The starting design was a 71-residue helical minibinder modelled against phospholipase A2.

Target: MKGLLTLAWFLACSVPAVPGGLLDLKSMIEKVTGKNALTNYGFYGCYCGWGGRGTPKDGTDWCCWVHDHCYGRLEEKGCHIRTQSYKYRFARGLVTCELGPLCQVQLCACDRKLVYCLKRNLRSYNPRYRYFPNILCF

Starting binder: DESSEELFEELMKSPLGQELQAVFEKFSEKNGVSSSKLYSFLKKYFSAIQNPDDMEEMLENFIEHFKEELQ

The predicted pose of the binder on its target:
Amino acid sequence: MKGLLTLAWFLACSVPAVPGGLLDLKSMIEKVTGKNALTNYGFYGCYCGWGGRGTPKDGTDWCCWVHDHCYGRLEEKGCHIRTQSYKYRFARGLVTCELGPLCQVQLCACDRKLVYCLKRNLRSYNPRYRYFPNILCF
Amino acid sequence: DESSEELFEELMKSPLGQELQAVFEKFSEKNGVSSSKLYSFLKKYFSAIQNPDDMEEMLENFIEHFKEELQ
């Protein structure tokens, strides 16, 4: 359930009106995968964008399931994942999270793990799941 | 916005939109899910998508997956 807030933030909040982690996540996805984040991952499977139930459809969806749980753990520790921003660098295929307060570094680490996972699963990315009707996730 | 609503209505009148509506009717009857719930659900996806080609892909994906559940 806690990971479902990532879904709501992608869709309920107007990008650029929402500063912080969701804008950083969008940026990192696009830099690492080369794909538009909202179009390619905003509605993917049962856990990417919307999330919350069922068996992940594939490797890409599983990446998002893991990420949802990563965010859930941070929320339990008192991190404000919806508004917390962080700084990172991307060079030569590597994401480097800059030092900072614990929640910032840990949020960046959740997002870094996601984007590496998404990149590893690009070969199995299935366009038929790009707009998956999550009412069918069981 | 007004252009989004016009696009949604136009797309739902298309052959693809009509096919989805037929699939929704069958799914509603088989599974006991109200038609209004299915259309509210569809509109959530539609409101987040502005490009007509992406909306058509969404409709195609929906048709395929709902049909699979009817089989």

The binder lay mainly along the target's C-terminal stretch, Pro127 to Leu136. From its third helix, Phe41 covered target Pro133, Asn134 and Ile135, while Tyr45 reached Phe43, Trp50 and Phe132. Its fourth helix ran from Glu57, beside target Arg130, to Glu69, beside Leu136. All structures and binding changes here came from computation, not from experiment.

Each mutant was built on the best design so far, the incumbent. Swaps always refer to binder residues.

Glu57Met on the binder sent predicted binding far below the starting design's. Methionine still lay against target Arg130 and Tyr131 but could not keep the glutamate's salt bridge to Arg130. Binder Asp54 gained a hydrogen bond to Tyr131, while Ile49 and Asn61 each lost a contact. The charge at position 57 appeared to matter.

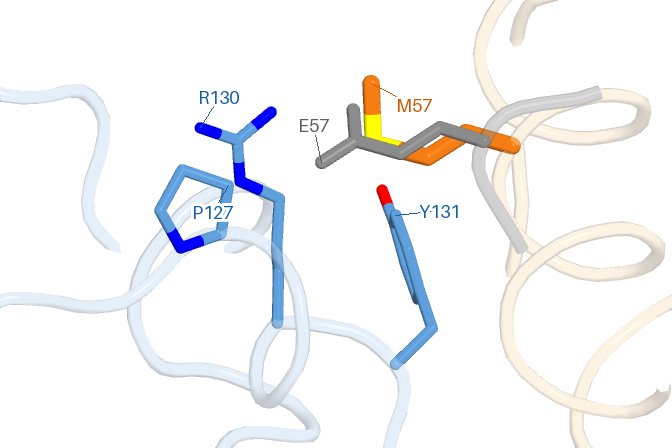
Glu57Met near target Pro127, Arg130 and Tyr131, with the old side chain gray, the new one orange and target residues blue. Throughout, dashed lines are the polar contacts of just the one model drawn; the text follows the consensus of the predictions, so the two can differ.

Leu38Ile lowered predicted binding sharply. Both side chains only grazed target Ile135 from the third helix, and the contacts did not explain the loss. Isoleucine branches close to the backbone and may have fitted the helix less well.

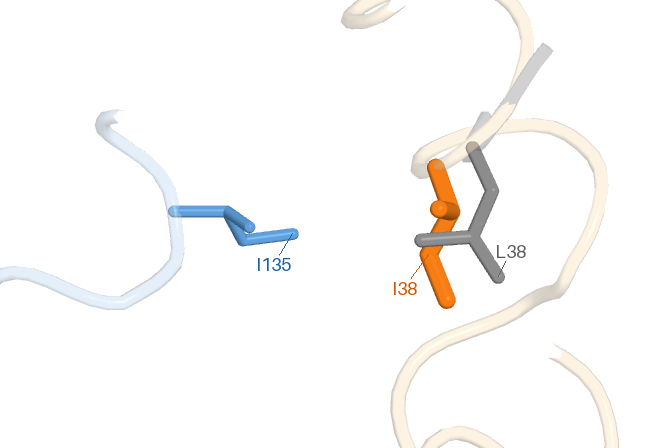
Leu38Ile beside target Ile135.

In silico, Phe41Asn + His65Val + Phe66Val cut affinity steeply, and the binder could not be placed reliably. Three rings that had surrounded target Pro133 gave way to smaller side chains. The lost nonpolar surface was a plausible cause, though no single swap could be blamed.

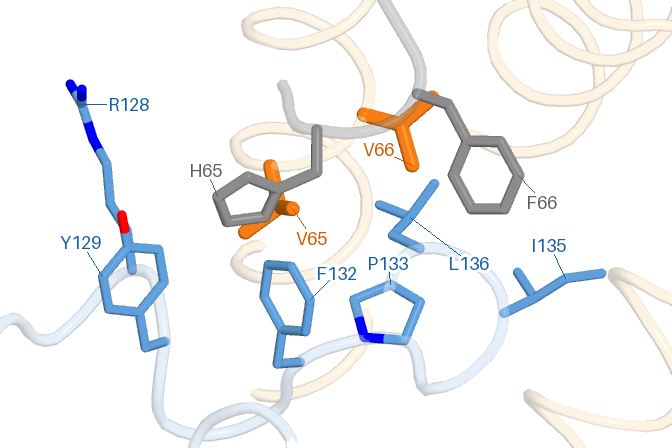
His65Val and Phe66Val with target Arg128, Tyr129, Phe132, Pro133, Ile135 and Leu136.

In the His65Asn mutant, the modelled association was stronger than the incumbent's. Asparagine gave up the contact with target Tyr129, stayed against Phe132 and Pro133, and kept the hydrogen bond to the Arg128 backbone while adding another to that residue. One turn away, binder Asn61 moved its hydrogen bonds from the backbone of Pro127 and Arg128 to that of Arg130 and Tyr131. The compact amide seemed to let the fourth helix settle more favorably, and this mutant became the incumbent.

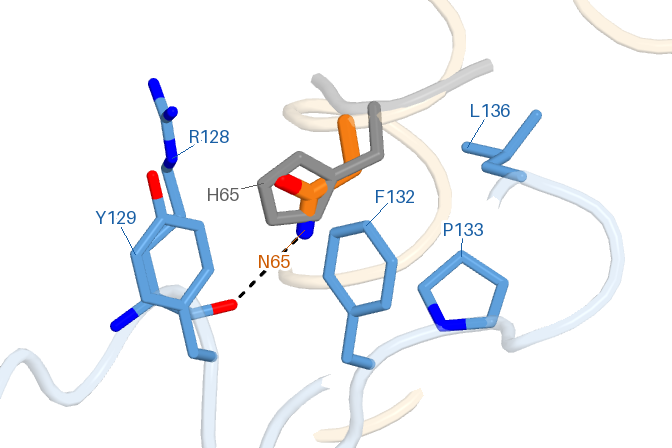
His65Asn among target Arg128, Tyr129, Phe132, Pro133 and Leu136.

The computed outcome for Phe66Tyr was a large loss. The ring still met target Pro133, Ile135 and Leu136, but the pose shifted. Binder Phe41 left Pro133 and Asn134, and Asn61 lost its hydrogen bond to Arg130. With these neighbors, the added hydroxyl was apparently hard to accommodate.

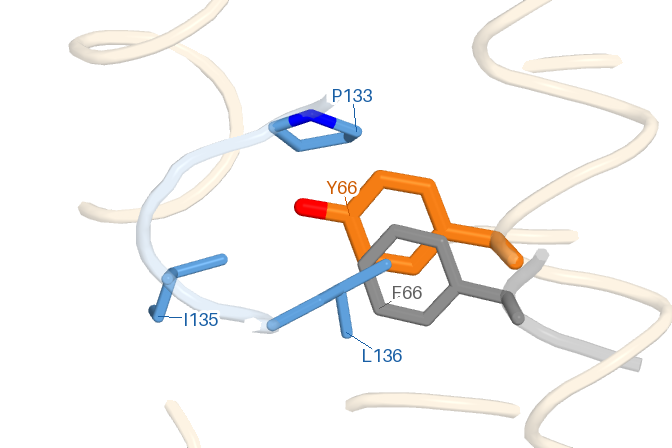
Phe66Tyr against target Pro133, Ile135 and Leu136.

With Lys44Ile + Met58Leu + Glu64Asp + Glu68Gly, predicted binding deteriorated. Ile44 and Leu58 kept their predecessors' contacts with target Trp50 and Tyr131. Around Arg128, Asp64 traded side-chain packing for a backbone hydrogen bond, and Gly68 gave up a salt bridge. Glycine may also have loosened the fourth helix, but the effects could not be separated.

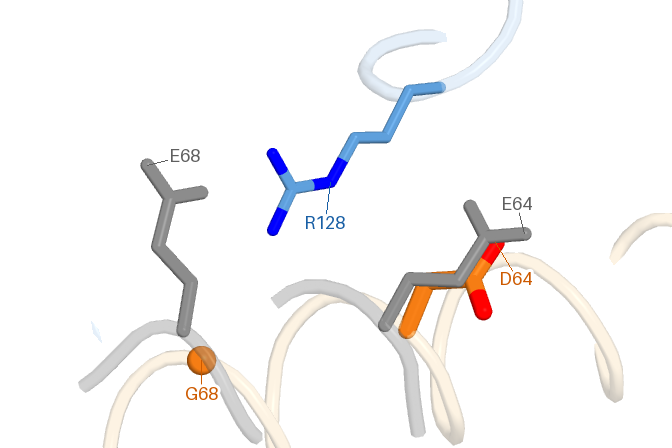
Glu64Asp and Glu68Gly near target Arg128.

Lys44Glu + Ile49Val + Phe66Arg + Glu68Leu put predicted binding far below the incumbent's and left the pose uncertain. The set reversed the charge beside target Trp50, shortened a loop residue touching Phe43 and Tyr131, and removed the Arg128 salt bridge. It also put a charge where Phe66 had met only nonpolar residues, perhaps the least suitable change.

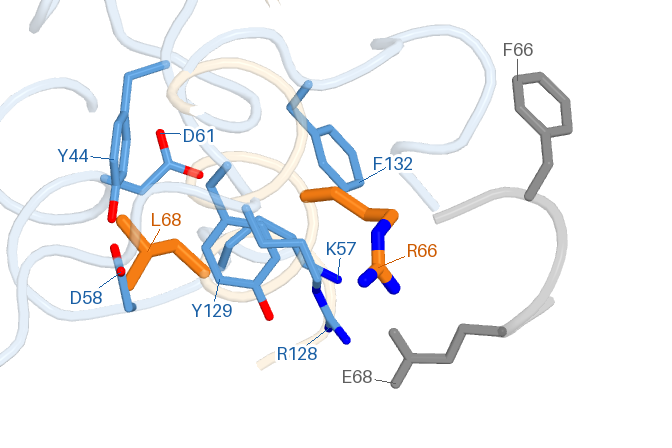
Phe66Arg and Glu68Leu laid onto the earlier design's pose, with target Tyr44, Lys57, Asp58, Asp61, Arg128, Tyr129 and Phe132.

Tyr45Gln greatly lowered predicted binding. The tyrosine had rested against target Trp50 and Phe132 and hydrogen-bonded to the backbone of Phe132 and Asn134. Glutamine kept only the Phe132 hydrogen bond, and binder Phe41 slipped off Pro133. In this setting, nothing seemed to replace the ring or the bond to Asn134.

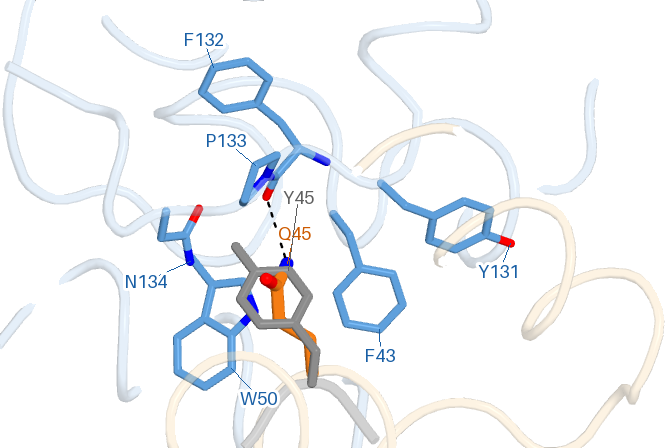
Tyr45Gln among target Phe43, Trp50, Tyr131, Phe132, Pro133 and Asn134.

In silico, Ala48Thr + Asn61Trp + Phe62Met + Asn65Asp reduced affinity severely, with no dependable binding arrangement. The swaps altered contacts with target Phe43 and Pro133 and replaced both asparagines that had bonded to the target's backbone. Losing that pair of amides may have dislodged the fourth helix.

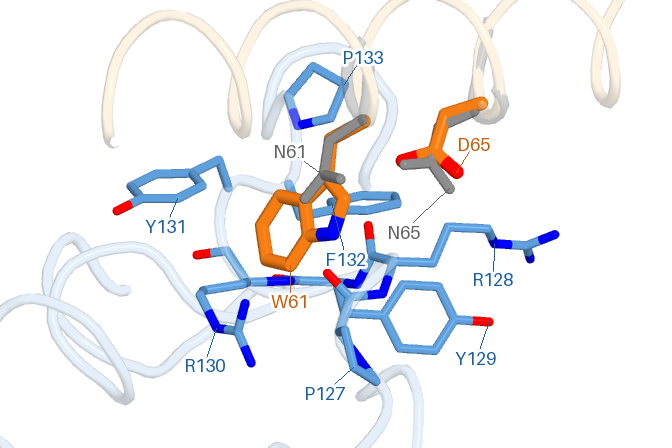
Asn65Asp and Asn61Trp laid onto the earlier design's pose, beside target Pro127 through Pro133.

In the Leu38Met + Asp54Trp + Glu64Asp mutant, modelled binding was weaker than the incumbent's. Met38 still only brushed target Ile135, and Asp64 stayed against Arg128. Trp54 made new contact with the target's own Leu38 and Thr39, while binder Glu57 lost its packing against Arg130. The extra surface at the edge evidently brought no net benefit in this combination.

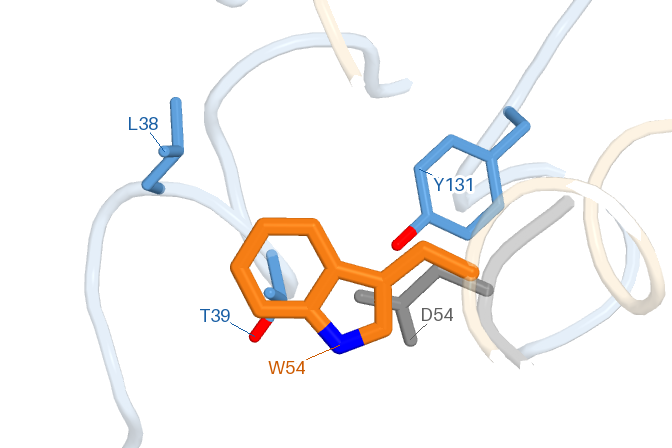
Asp54Trp near target Leu38, Thr39 and Tyr131.

The computed outcome for Glu68Met was a wash, so the incumbent stayed. The salt bridge to target Arg128 disappeared, binder Asn65 moved against that arginine, and Phe66 lost touch with Ile135. Unlike the bridge from Glu57, this one near the end of the helix looked dispensable.

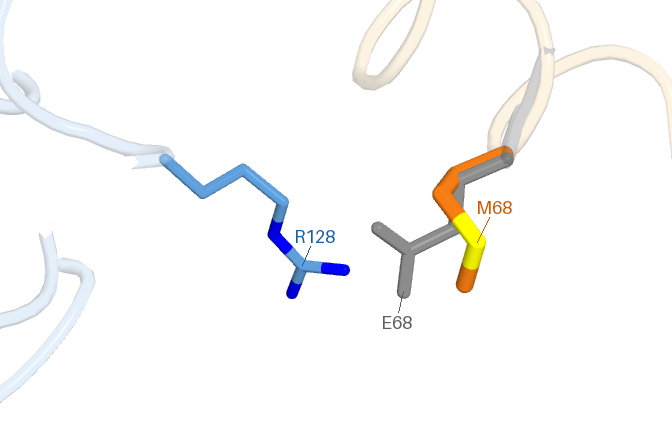
Glu68Met beside target Arg128.

For Phe66Met, predicted binding declined. Methionine reached only target Leu136, whereas the ring had also covered Pro133 and Ile135. A flexible chain seemed a poor substitute for a broad aromatic face on this nonpolar patch.

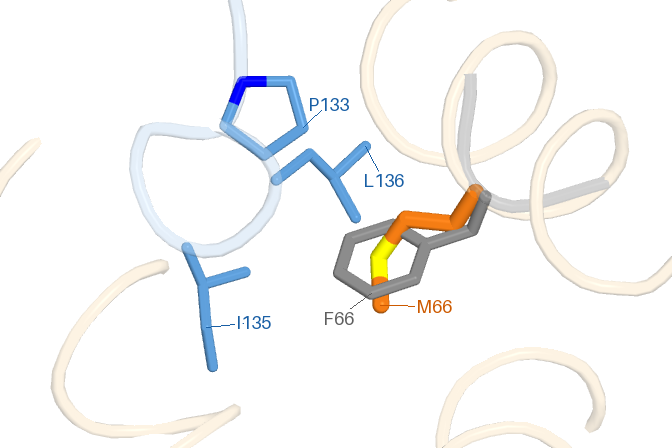
Phe66Met with target Pro133, Ile135 and Leu136.

Phe41Asp + Tyr45Gln + Met58Leu + Glu69Ala moved predicted binding above the incumbent's. Asp41 stayed against target Pro133 and Asn134 and added hydrogen bonds to the backbone of Asn134 and Ile135, which phenylalanine could not offer. Gln45 kept the Phe132 hydrogen bond and touched Phe43, Trp50 and Tyr131. Leu58 and Ala69 retained contact with Tyr131 and Leu136, and binder Lys37 and Leu38 closed in on Ile135.

Tyr45Gln had been costly alone, so Asp41 may have compensated by taking over the bond to Asn134, although no mutant isolated it. All four swaps were carried forward.

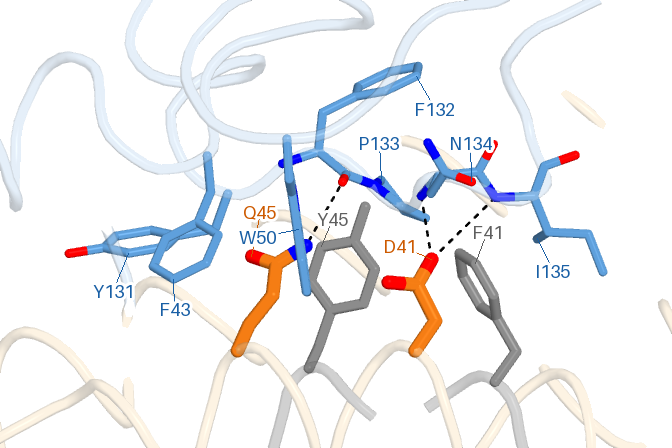
Tyr45Gln and Phe41Asp with target Phe43, Trp50 and Tyr131 through Ile135.

Leu38Arg + Asp41Glu + Glu68Ser lowered predicted binding drastically. Arg38 still met target Ile135, but Glu41 lost both backbone hydrogen bonds and merely skimmed Arg53. Ser68 dropped the Arg128 salt bridge. Binder Gln45 picked up a bond to Asn134, while Lys37 and Lys44 left Ile135 and Trp50. Since the bridge at 68 had been expendable earlier, the third-helix swaps were the likelier cause.

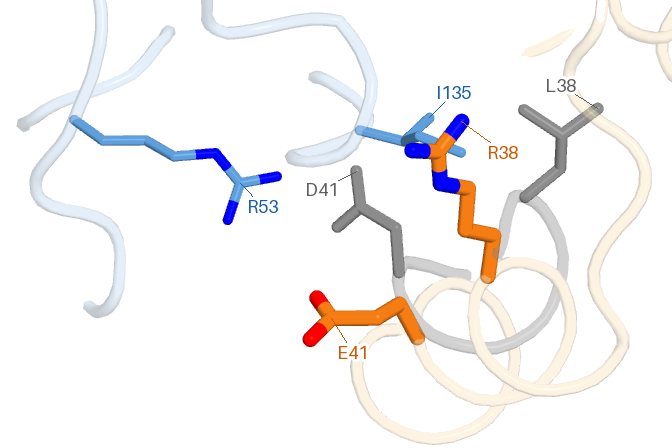
Asp41Glu and Leu38Arg with target Arg53 and Ile135, the old binder laid onto the new pose.

In silico, Lys37Arg left affinity about where it was and was not kept. Both long, positive side chains leaned against target Ile135, so the swap changed little chemically.

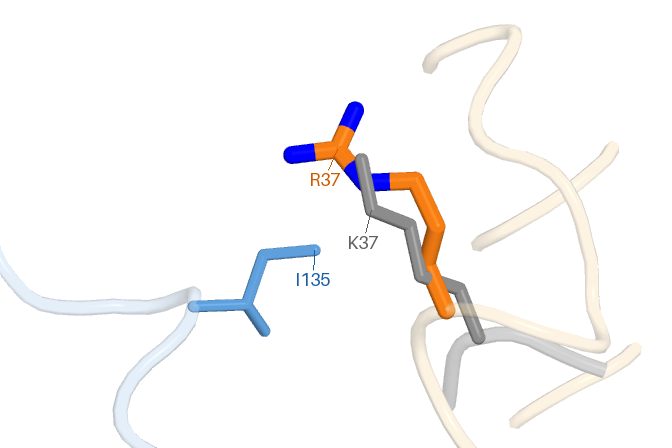
Lys37Arg beside target Ile135.

In the Phe27Tyr + Glu64Tyr + Phe66Tyr mutant, modelled binding was stronger than the incumbent's. Tyr27, on the second helix, kept the contact with target Leu136. Tyr64 lay against Arg128, a pairing that often suits aromatic rings, and the salt bridges from both 64 and 68 disappeared. Tyr66 touched Pro133 and Leu136 but not Ile135, while binder Asp41 shifted its packing from Pro133 to Ile135.

Phe66Tyr had been harmful earlier, and replacing the bulky Phe41 may since have made room for it. The gain could not be assigned to one tyrosine, and all three entered the incumbent.

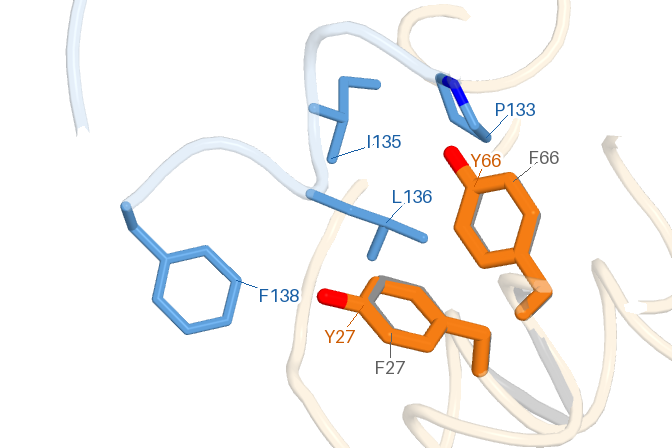
Phe66Tyr and Phe27Tyr with target Pro133, Ile135, Leu136 and Phe138.

The computed outcome for Lys37Leu + Asp54Glu + Asn65Asp was a heavy loss. Leu37 sat closer to target Ile135, and Glu54 gained a salt bridge to Arg130 and a hydrogen bond to Tyr131. Asp65 stayed against Phe132 and Pro133 but lost the hydrogen bond to the Arg128 backbone. Aspartate lacks the amide that can donate to a backbone carbonyl, which may have outweighed the new contacts.

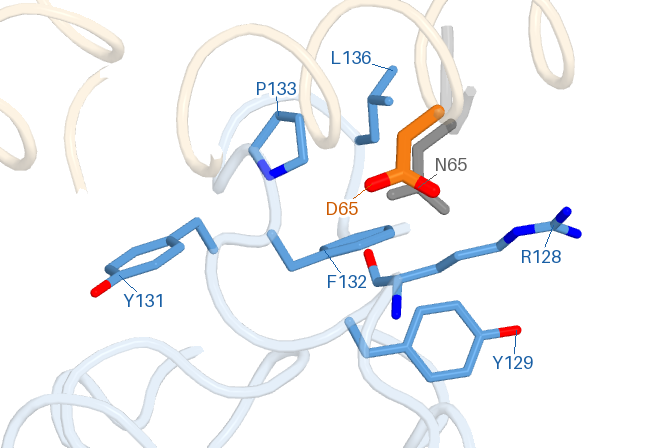
Asn65Asp among target Arg128, Tyr129, Tyr131, Phe132, Pro133 and Leu136.

With Asp41Glu + Glu57Leu + Asn61Glu, predicted binding deteriorated greatly. This time Glu41 did hydrogen-bond to the backbone of target Asn134 and Ile135. Leu57, however, lost the Arg130 salt bridge, and Glu61 traded its backbone bonds to Arg130 and Tyr131 for a bridge to Arg128. Those fourth-helix losses offered the readier explanation, consistent with Glu57Met.

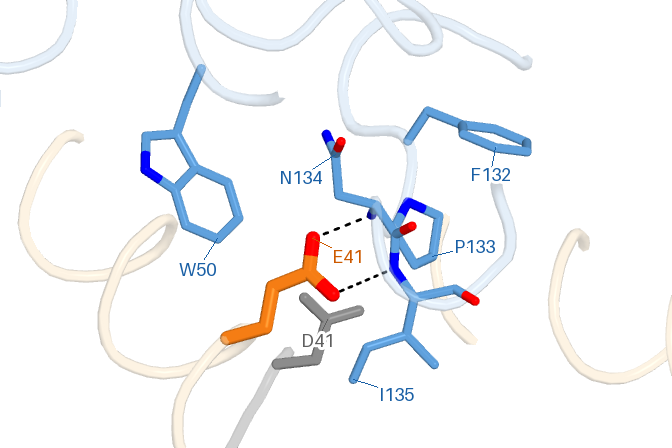
Asp41Glu near target Trp50, Phe132, Pro133, Asn134 and Ile135.

The best design overall carried Phe27Tyr + Phe41Asp + Tyr45Gln + Met58Leu + Glu64Tyr + His65Asn + Phe66Tyr + Glu69Ala. It was predicted to bind far better than the start, with a confidently modelled interface.

Final binder: DESSEELFEELMKSPLGQELQAVFEKYSEKNGVSSSKLYSDLKKQFSAIQNPDDMEELLENFIYNYKEALQ

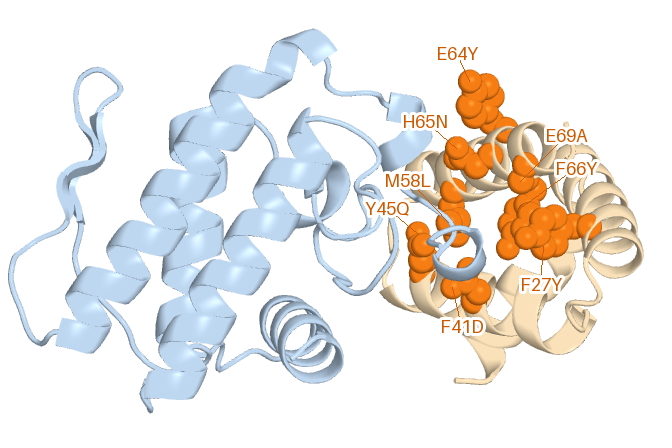
The whole final complex, target pale blue and binder pale orange, with side chains that differ from the start as orange spheres.

The predictions favored a binder that met the target's exposed backbone with compact polar side chains: Asn65 at Arg128, Asn61 at Arg130 and Tyr131, Gln45 at Phe132, and Asp41 at Asn134. They also favored an acid at 57 for Arg130, whereas the salt bridges to Arg128 were expendable. Nonpolar contact completed the interface, with rings at binder positions 27, 62 and 66 around target Pro133 and Leu136, Leu38 at Ile135, Ala48 at Phe43, and Ile49 and Leu58 at Tyr131.

The predictions disfavored isoleucine at 38, a nonpolar residue at 57 and loss of the ring at 66. Combinations with acids at 61 or 65, or glutamate at 41, also fared poorly. Gln45 and Tyr66 were favored only alongside other swaps, Asp41 among them, and were costly when introduced singly beside Phe41.